Designing a minibinder against abasic site processing protein

The site on abasic site processing protein posed a problem of mixed chemistry. Its strands offered aromatic and aliphatic side chains, which are favorable to bury, while the bordering loops and helices presented polar groups that give up contact with water when covered. A helical minibinder of 94 residues had to accommodate both. All structures and outcomes here came from computational prediction, and none was confirmed by experiment.

Target sequence: MCGRLNIIDDPFSQYVSEQLGLEFSTSQKTELFPSEQIDCIVSSTEQKLFTLPLNWGIKPSWSKRLIINAQAESVVTKPTFSDAYAYHRVIVPCSGWYEWKQNELSEKTKYLFSAESHRPLYMAAVGYPQTLQVVTLTTKPTKHYSRYHHRMPLILTPQAAMQWLVPSIDRHDEILNSLVRDELWQVAKVS

Starting binder sequence: SDVAEELARLLRDGDFDIEALKRILERAGVDPESAEAFMHFFLPYIRRLLEAAKDGDPEERREFIEQVVRVFITLIRLLRRRGRIRLRDLDDDQ

Modelled complex:
Amino acid sequence: MCGRLNIIDDPFSQYVSEQLGLEFSTSQKTELFPSEQIDCIVSSTEQKLFTLPLNWGIKPSWSKRLIINAQAESVVTKPTFSDAYAYHRVIVPCSGWYEWKQNELSEKTKYLFSAESHRPLYMAAVGYPQTLQVVTLTTKPTKHYSRYHHRMPLILTPQAAMQWLVPSIDRHDEILNSLVRDELWQVAKVS
Amino acid sequence: SDVAEELARLLRDGDFDIEALKRILERAGVDPESAEAFMHFFLPYIRRLLEAAKDGDPEERREFIEQVVRVFITLIRLLRRRGRIRLRDLDDDQ
């Protein structure tokens, strides 16, 4: 599951700014870890976009572990996520994400998923204004990605990211089915 | 502490003024763009809390004010620091 992000600056921030129509800036983080700040995109009630740093992950009182992801299939109904889904939709722009795959010898290989030429990838997420935290969404993998992990991040096109950020429709399932996913990423082994 | 007292006073008056709240963040060192972004992200949360507390007693209203104060202090702290957790300590899903 996606637990490590890649953010390459120049020209990443410029591309995000141009594609979504805001002044986005961030700093390079070859590996961005859970609990660290992510520069996220949020919208206002007037649908203007803003950059806001949020900490990656929540730690509910019932959990002994930091929770960094929510499954899109249940985010509407689970109490931990349902208010965030309804009111605090967030976009996490990144250059890529890492995943580890275990072989038959229990050895883990690190892979980087990214787009060419530092093209931004837009990860769907939900936010927690009471604690300034963010949780990224996962979904069922594509056939290609299932070779690496049984869950993949929910990566959206720029247009679908704008739809995600703006209150739109009555039902979670309709939004997920209508959001166009960005599947033009590639995978490379990292050492 | 001065931030906490100013916030509590503003919220006790029963009307939150977006610009007054934003100026409090800016005086605490938050850049104007981050303060504006936070206020827009924060408003739906505050409004839900006000609606939930509107039939509540004075203790519930005090708890609301304390919660908003904690969020603002947390924002300031968050902007000044970062944390980390190693990958092997993470839960893939809830």

In the starting model, the binder's third helix laid Ala37 against target Phe50 and Leu52, and set Phe41 among target Val42, Leu52, Leu54, His88, Val90, Gly127 and Pro129. The fourth helix rested on target Gln130, Leu132 and Pro53, and the binder's tail reached further across the surface. Every mutation below was in the binder, and each variant was compared with the baseline, the best design up to that point.

With Lys54Arg, predicted binding held steady. Neither side chain at this third-helix position made a lasting contact with the target, and the swap preserved the positive charge. The starting design remained the baseline.

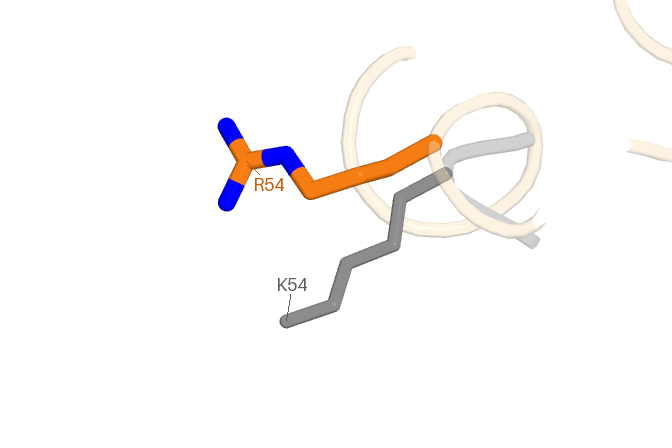
Lys54Arg, with the old side chain in gray and the new in orange; target residues, blue in the close-ups, are too distant to appear here. Here and below, any dashes link polar atoms that lie close in one sampled model; the text counts only contacts that most of the models share.

The bottom line on Tyr45Lys/Leu75Lys was much poorer predicted binding. Tyr45, on the third helix, had lain against target Pro129 and Gln130, and Leu75, on the fourth, against target Leu132. The variant could not be placed reliably on the target. Putting charged lysines at two packing positions probably carried a desolvation cost, though the loss could not be assigned to either one. Both were discarded.

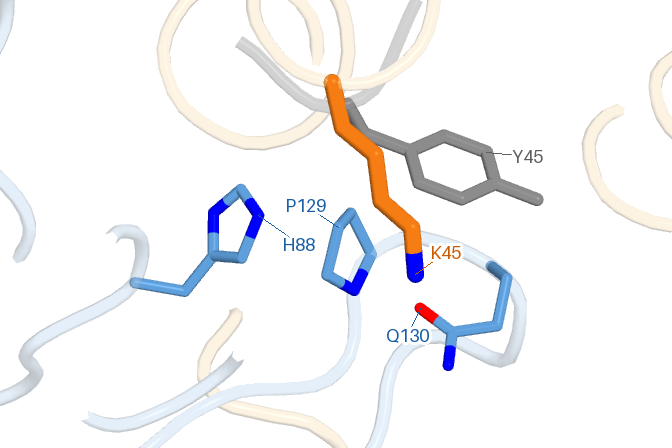
Tyr45Lys, with the variant overlaid on the earlier design's pose, near target His88, Pro129 and Gln130.

The computed verdict on Phe41Ile/Tyr45Leu was that binding worsened greatly. Phe41 had occupied the largely nonpolar patch around target Leu52 and Leu54, with Tyr45 covering the neighboring loop, and without them no dependable pose emerged. Both replacements were hydrophobic, which suggested that the size or flat shape of at least one ring mattered. The baseline was unchanged.

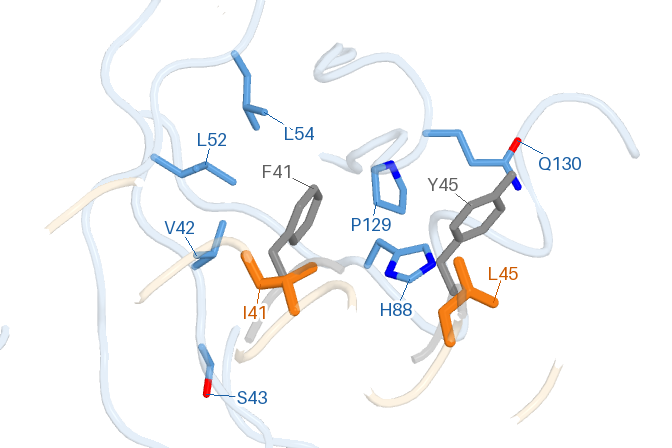
Phe41Ile/Tyr45Leu beside target Val42, Ser43, Leu52, Leu54, His88, Pro129 and Gln130.

For modelled binding, Phe41Ile/Arg48Met was strongly detrimental. Besides losing the Phe41 ring, the variant gave up Arg48, which had leaned on target Tyr87 and hydrogen-bonded to target His88 in a way methionine could not reproduce. Its placement was again uncertain, and it was dropped. Phe41Ile was the common suspect in this variant and the previous one, but it was never tested alone.

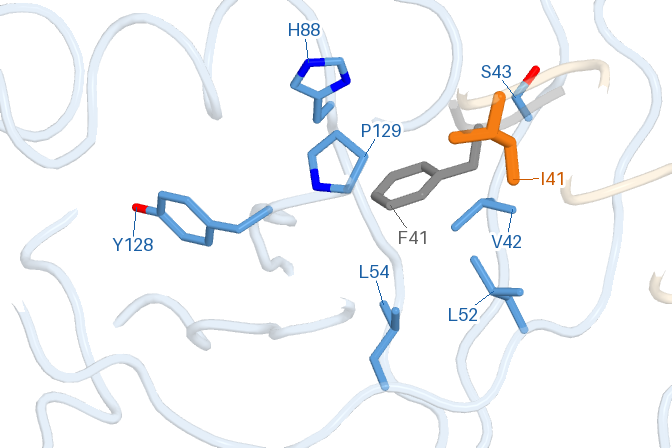
Phe41Ile among target Val42, Ser43, Leu52, Leu54, His88, Tyr128 and Pro129.

Phe42Gln/Thr74Lys rendered the binder stickier toward the target in the prediction. Phe42, on the third helix, had only grazed target Pro129, whereas Gln42 packed against it and hydrogen-bonded to its backbone. Thr74, on the fourth helix, had scarcely reached target Thr131 and Leu132, whereas the longer Lys74 bonded to the Thr131 backbone and lay along Leu132.

The pose also shifted: binder Phe41 exchanged target His88 and Val90 for Tyr128, and binder Leu78 lost a backbone hydrogen bond to target Gln37. Flexible side chains plausibly fitted this loop edge better, although the two mutations and the shift could not be disentangled. This variant became the baseline.

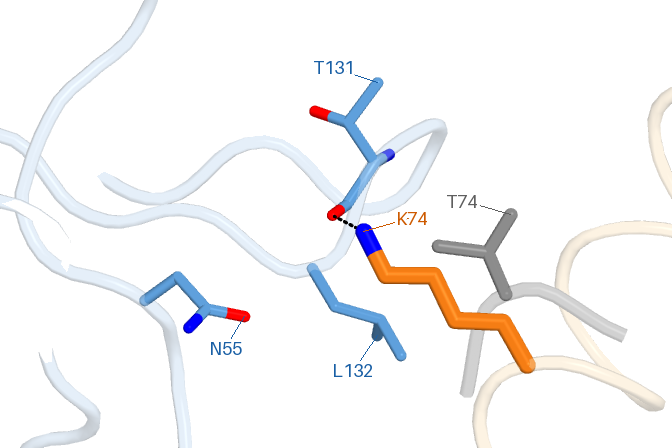
Thr74Lys next to target Asn55, Thr131 and Leu132.

The predicted effect of Ala37Ile on binding was strongly negative. Ala37 had sat against target Phe50, and with isoleucine there the complex had no trustworthy arrangement. The likely reason was that the third helix approached the target too closely to admit a bulky, branched side chain. Alanine was retained.

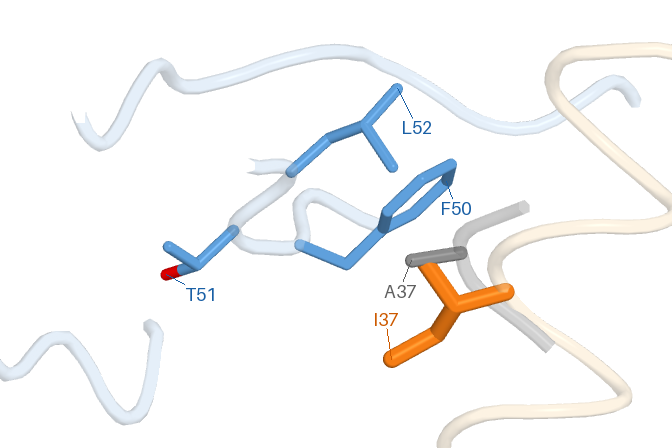
Ala37Ile facing target Phe50, Thr51 and Leu52.

With Leu78Ile, predicted binding improved. Leucine at this fourth-helix position had packed against target Gln37, and isoleucine kept that contact while also reaching target Pro53. Since the two residues are isomers, the gain probably came from the placement of the branch. Ile78 joined the baseline.

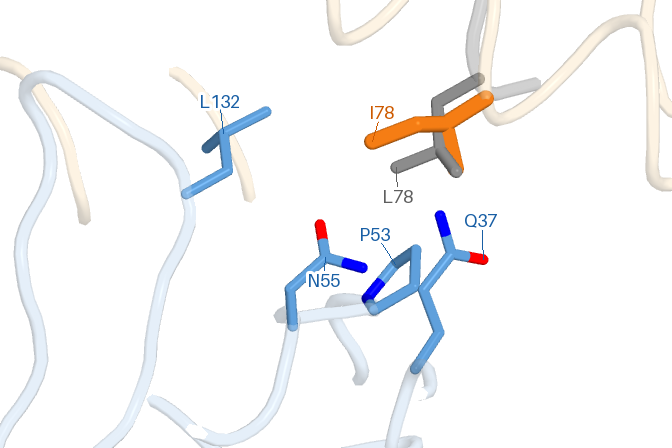
Leu78Ile with target Gln37, Pro53, Asn55 and Leu132.

The bottom line on Leu75Tyr/Leu79Met was improved binding in the model. Leu75 had rested on target Leu132, while Tyr75 spanned Leu52, Pro53 and Leu132. Met79, one helical turn along, merely brushed Pro53, as leucine had, and binder Ile78 lost its own Pro53 contact. A broad ring covering the nonpolar patch was the likelier source of the gain, but no variant separated the two mutations. Both were carried forward.

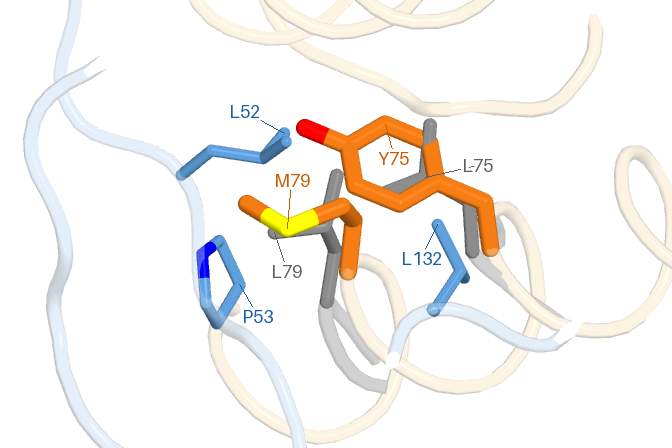
Leu75Tyr/Leu79Met against target Leu52, Pro53 and Leu132.

The computed verdict on Lys74Met was that binding stayed about level. Methionine preserved the packing on target Leu132 but lost the hydrogen bond to the Thr131 backbone, while a backbone hydrogen bond appeared between binder Phe41 and target His88. Either the lysine's bond contributed little or the new one offset its loss. Lys74 stayed in the baseline.

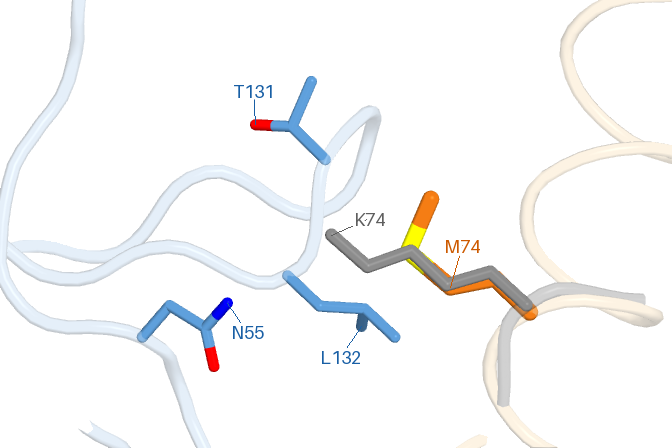
Lys74Met beside target Asn55, Thr131 and Leu132.

For predicted binding, Pro44Thr/Ala53Leu was neutral. In the third helix, Pro44 had packed on target His88, whereas Thr44 just skimmed Tyr87, and position 53 stayed clear of the target with either residue. Binder Arg48 lost its hydrogen bond to His88, and binder Val71 gained contact with target Thr131. These small changes may have cancelled, and neither mutation was kept.

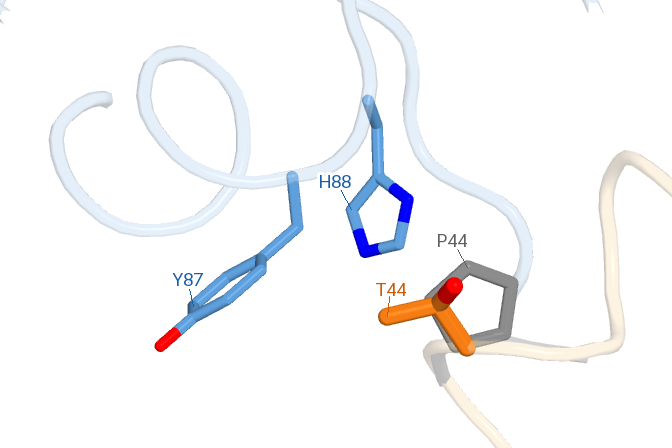
Pro44Thr near target Tyr87 and His88.

His40Asn/Val69Ile left the modelled binder about as sticky toward the target as before. Asn40, on the third helix, met target Ser44 and Phe50 just as histidine had, and position 69, on the fourth, had no persistent contact before or after. Binder Val71 picked up target Thr131, and binder Lys74 hydrogen-bonded to target Asn55, without evident benefit. The baseline stood.

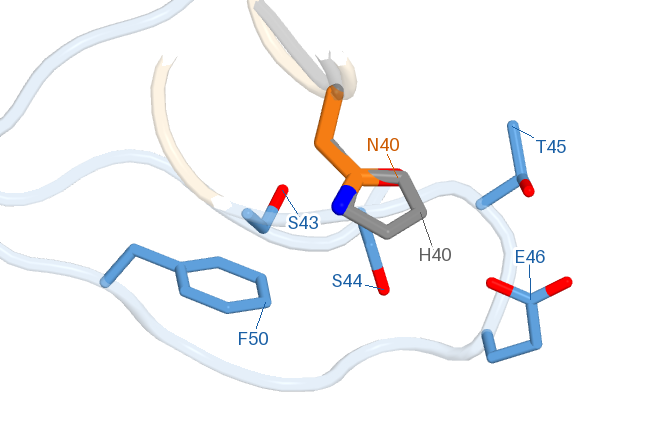
His40Asn alongside target Ser43, Ser44, Thr45, Glu46 and Phe50.

The predicted effect of His40Asn alone on binding was neutral. The contacts with target Ser44 and Phe50 again survived, suggesting that the histidine ring was dispensable and that Val69Ile had masked no appreciable effect. The mutation was not adopted.

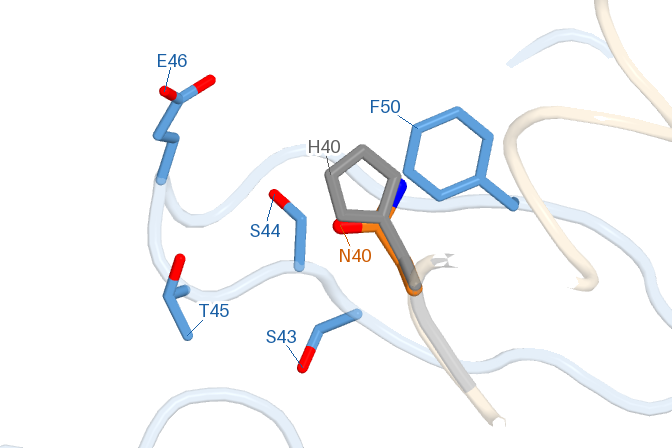
His40Asn as a single mutation, with target Ser43, Ser44, Thr45, Glu46 and Phe50.

With His40Asn/Pro44Thr, computed binding held steady. Asn40 kept the same partners, and Thr44 this time packed on target Tyr87 as well as His88. Binder Arg48 traded its hydrogen bond to His88 for a salt bridge with target Asp83, and binder Val71 again met target Thr131. This polar edge seemed to allow alternative pairings of similar worth, and the baseline was retained.

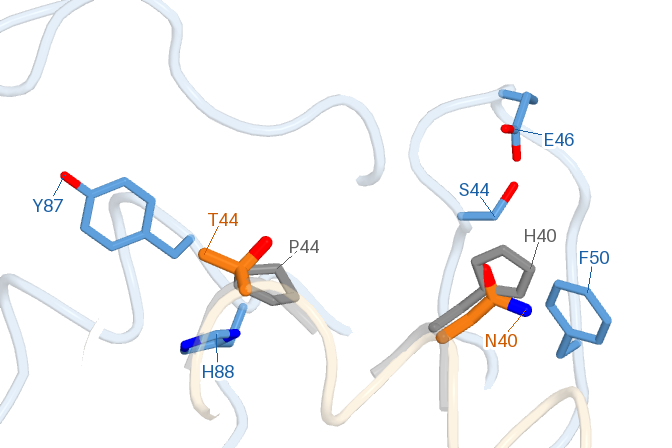
His40Asn/Pro44Thr with target Ser44, Glu46, Phe50, Tyr87 and His88.

The bottom line on His40Trp/Lys74Leu was essentially unaffected binding in the prediction. Trp40 extended to target Thr45 in addition to Ser44 and Phe50. Leu74 behaved like the earlier methionine, holding target Leu132 and losing the Thr131 bond, while the backbone bond from binder Phe41 to target His88 reappeared. Position 40 apparently had room for a large ring, but the pair offered no advantage and was set aside.

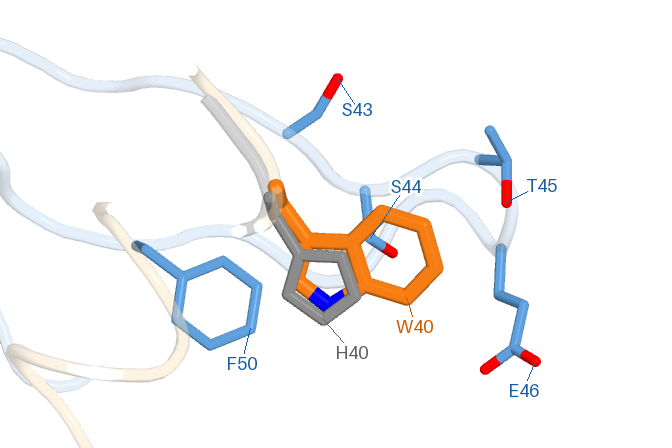
His40Trp beside target Ser43, Ser44, Thr45, Glu46 and Phe50.

The modelled verdict on His40Asn/Gly56Ala was steady binding. Asn40 touched target Ser44 but no longer Phe50, and position 56, in a binder loop, stayed away from the target. The contact between position 40 and Phe50 therefore seemed to carry little weight. The baseline did not change.

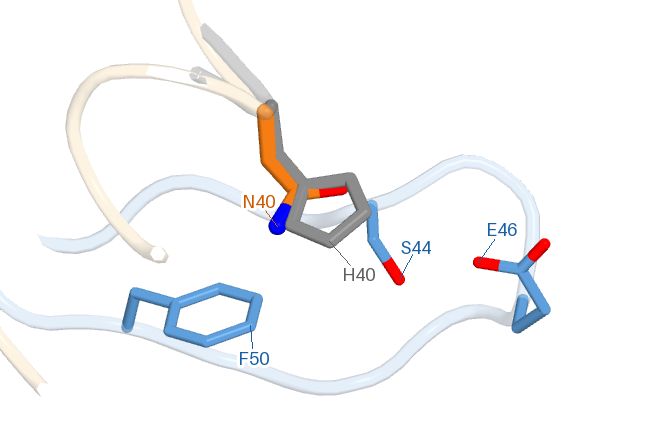
His40Asn near target Ser44, Glu46 and Phe50.

For predicted binding, His40Gln/Gln42Met was neutral. Gln40 maintained the packing on target Ser44 and Phe50, and Met42 still lay against target Pro129 although it lost the backbone hydrogen bond. As at position 74, a nonpolar side chain could apparently stand in provided the packing remained. Neither mutation was carried forward.

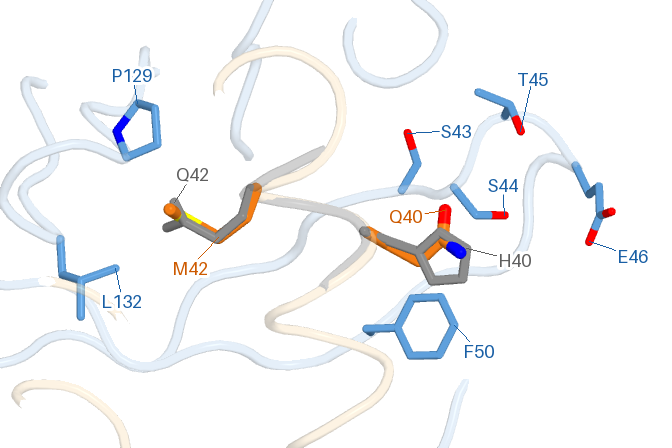
His40Gln/Gln42Met with target Ser43, Ser44, Thr45, Glu46, Phe50, Pro129 and Leu132.

The best design overall carried Phe42Gln/Thr74Lys/Leu75Tyr/Leu78Ile/Leu79Met. It was predicted to bind far better than the starting design, and its interface was modelled with confidence.

Final binder sequence: SDVAEELARLLRDGDFDIEALKRILERAGVDPESAEAFMHFQLPYIRRLLEAAKDGDPEERREFIEQVVRVFIKYIRIMRRRGRIRLRDLDDDQ

The starting contacts of the tail were gone, and binder Arg82 now hydrogen-bonded to target Gln37, formed a salt bridge with target Asp39 and packed on target Pro53. Ile78 was no longer among the steady contacts, so the final structure did not explain its earlier benefit.

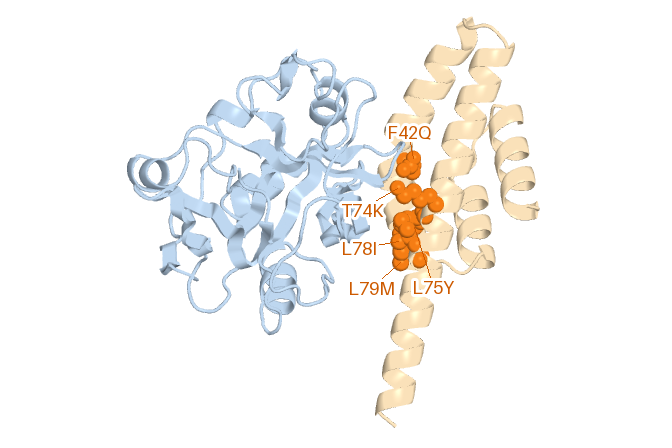
The final complex, with the target in pale blue, the binder in pale orange and side chains that differ from the start as orange spheres.

Taken together, the predictions favored a binder with a small residue at position 37 against target Phe50, and aromatic rings at 41 over target Val42, Leu52 and Leu54, at 45 along target Pro129 and Gln130, and at 75 across target Leu52, Pro53 and Leu132. The support for those rings, and for Arg48 beside target Tyr87 and His88, came from paired mutations. Isoleucine was preferred to leucine at 78. Positions 42 and 74 appeared to need side chains that packed on target Pro129 and Leu132, respectively, with either hydrogen bond individually dispensable, while 40 and 44 tolerated the substitutions tried. The changes to avoid, according to the predictions, were branched bulk at 37, lysines at 45 and 75 together, and loss of the Phe41 ring along with either Tyr45 or Arg48.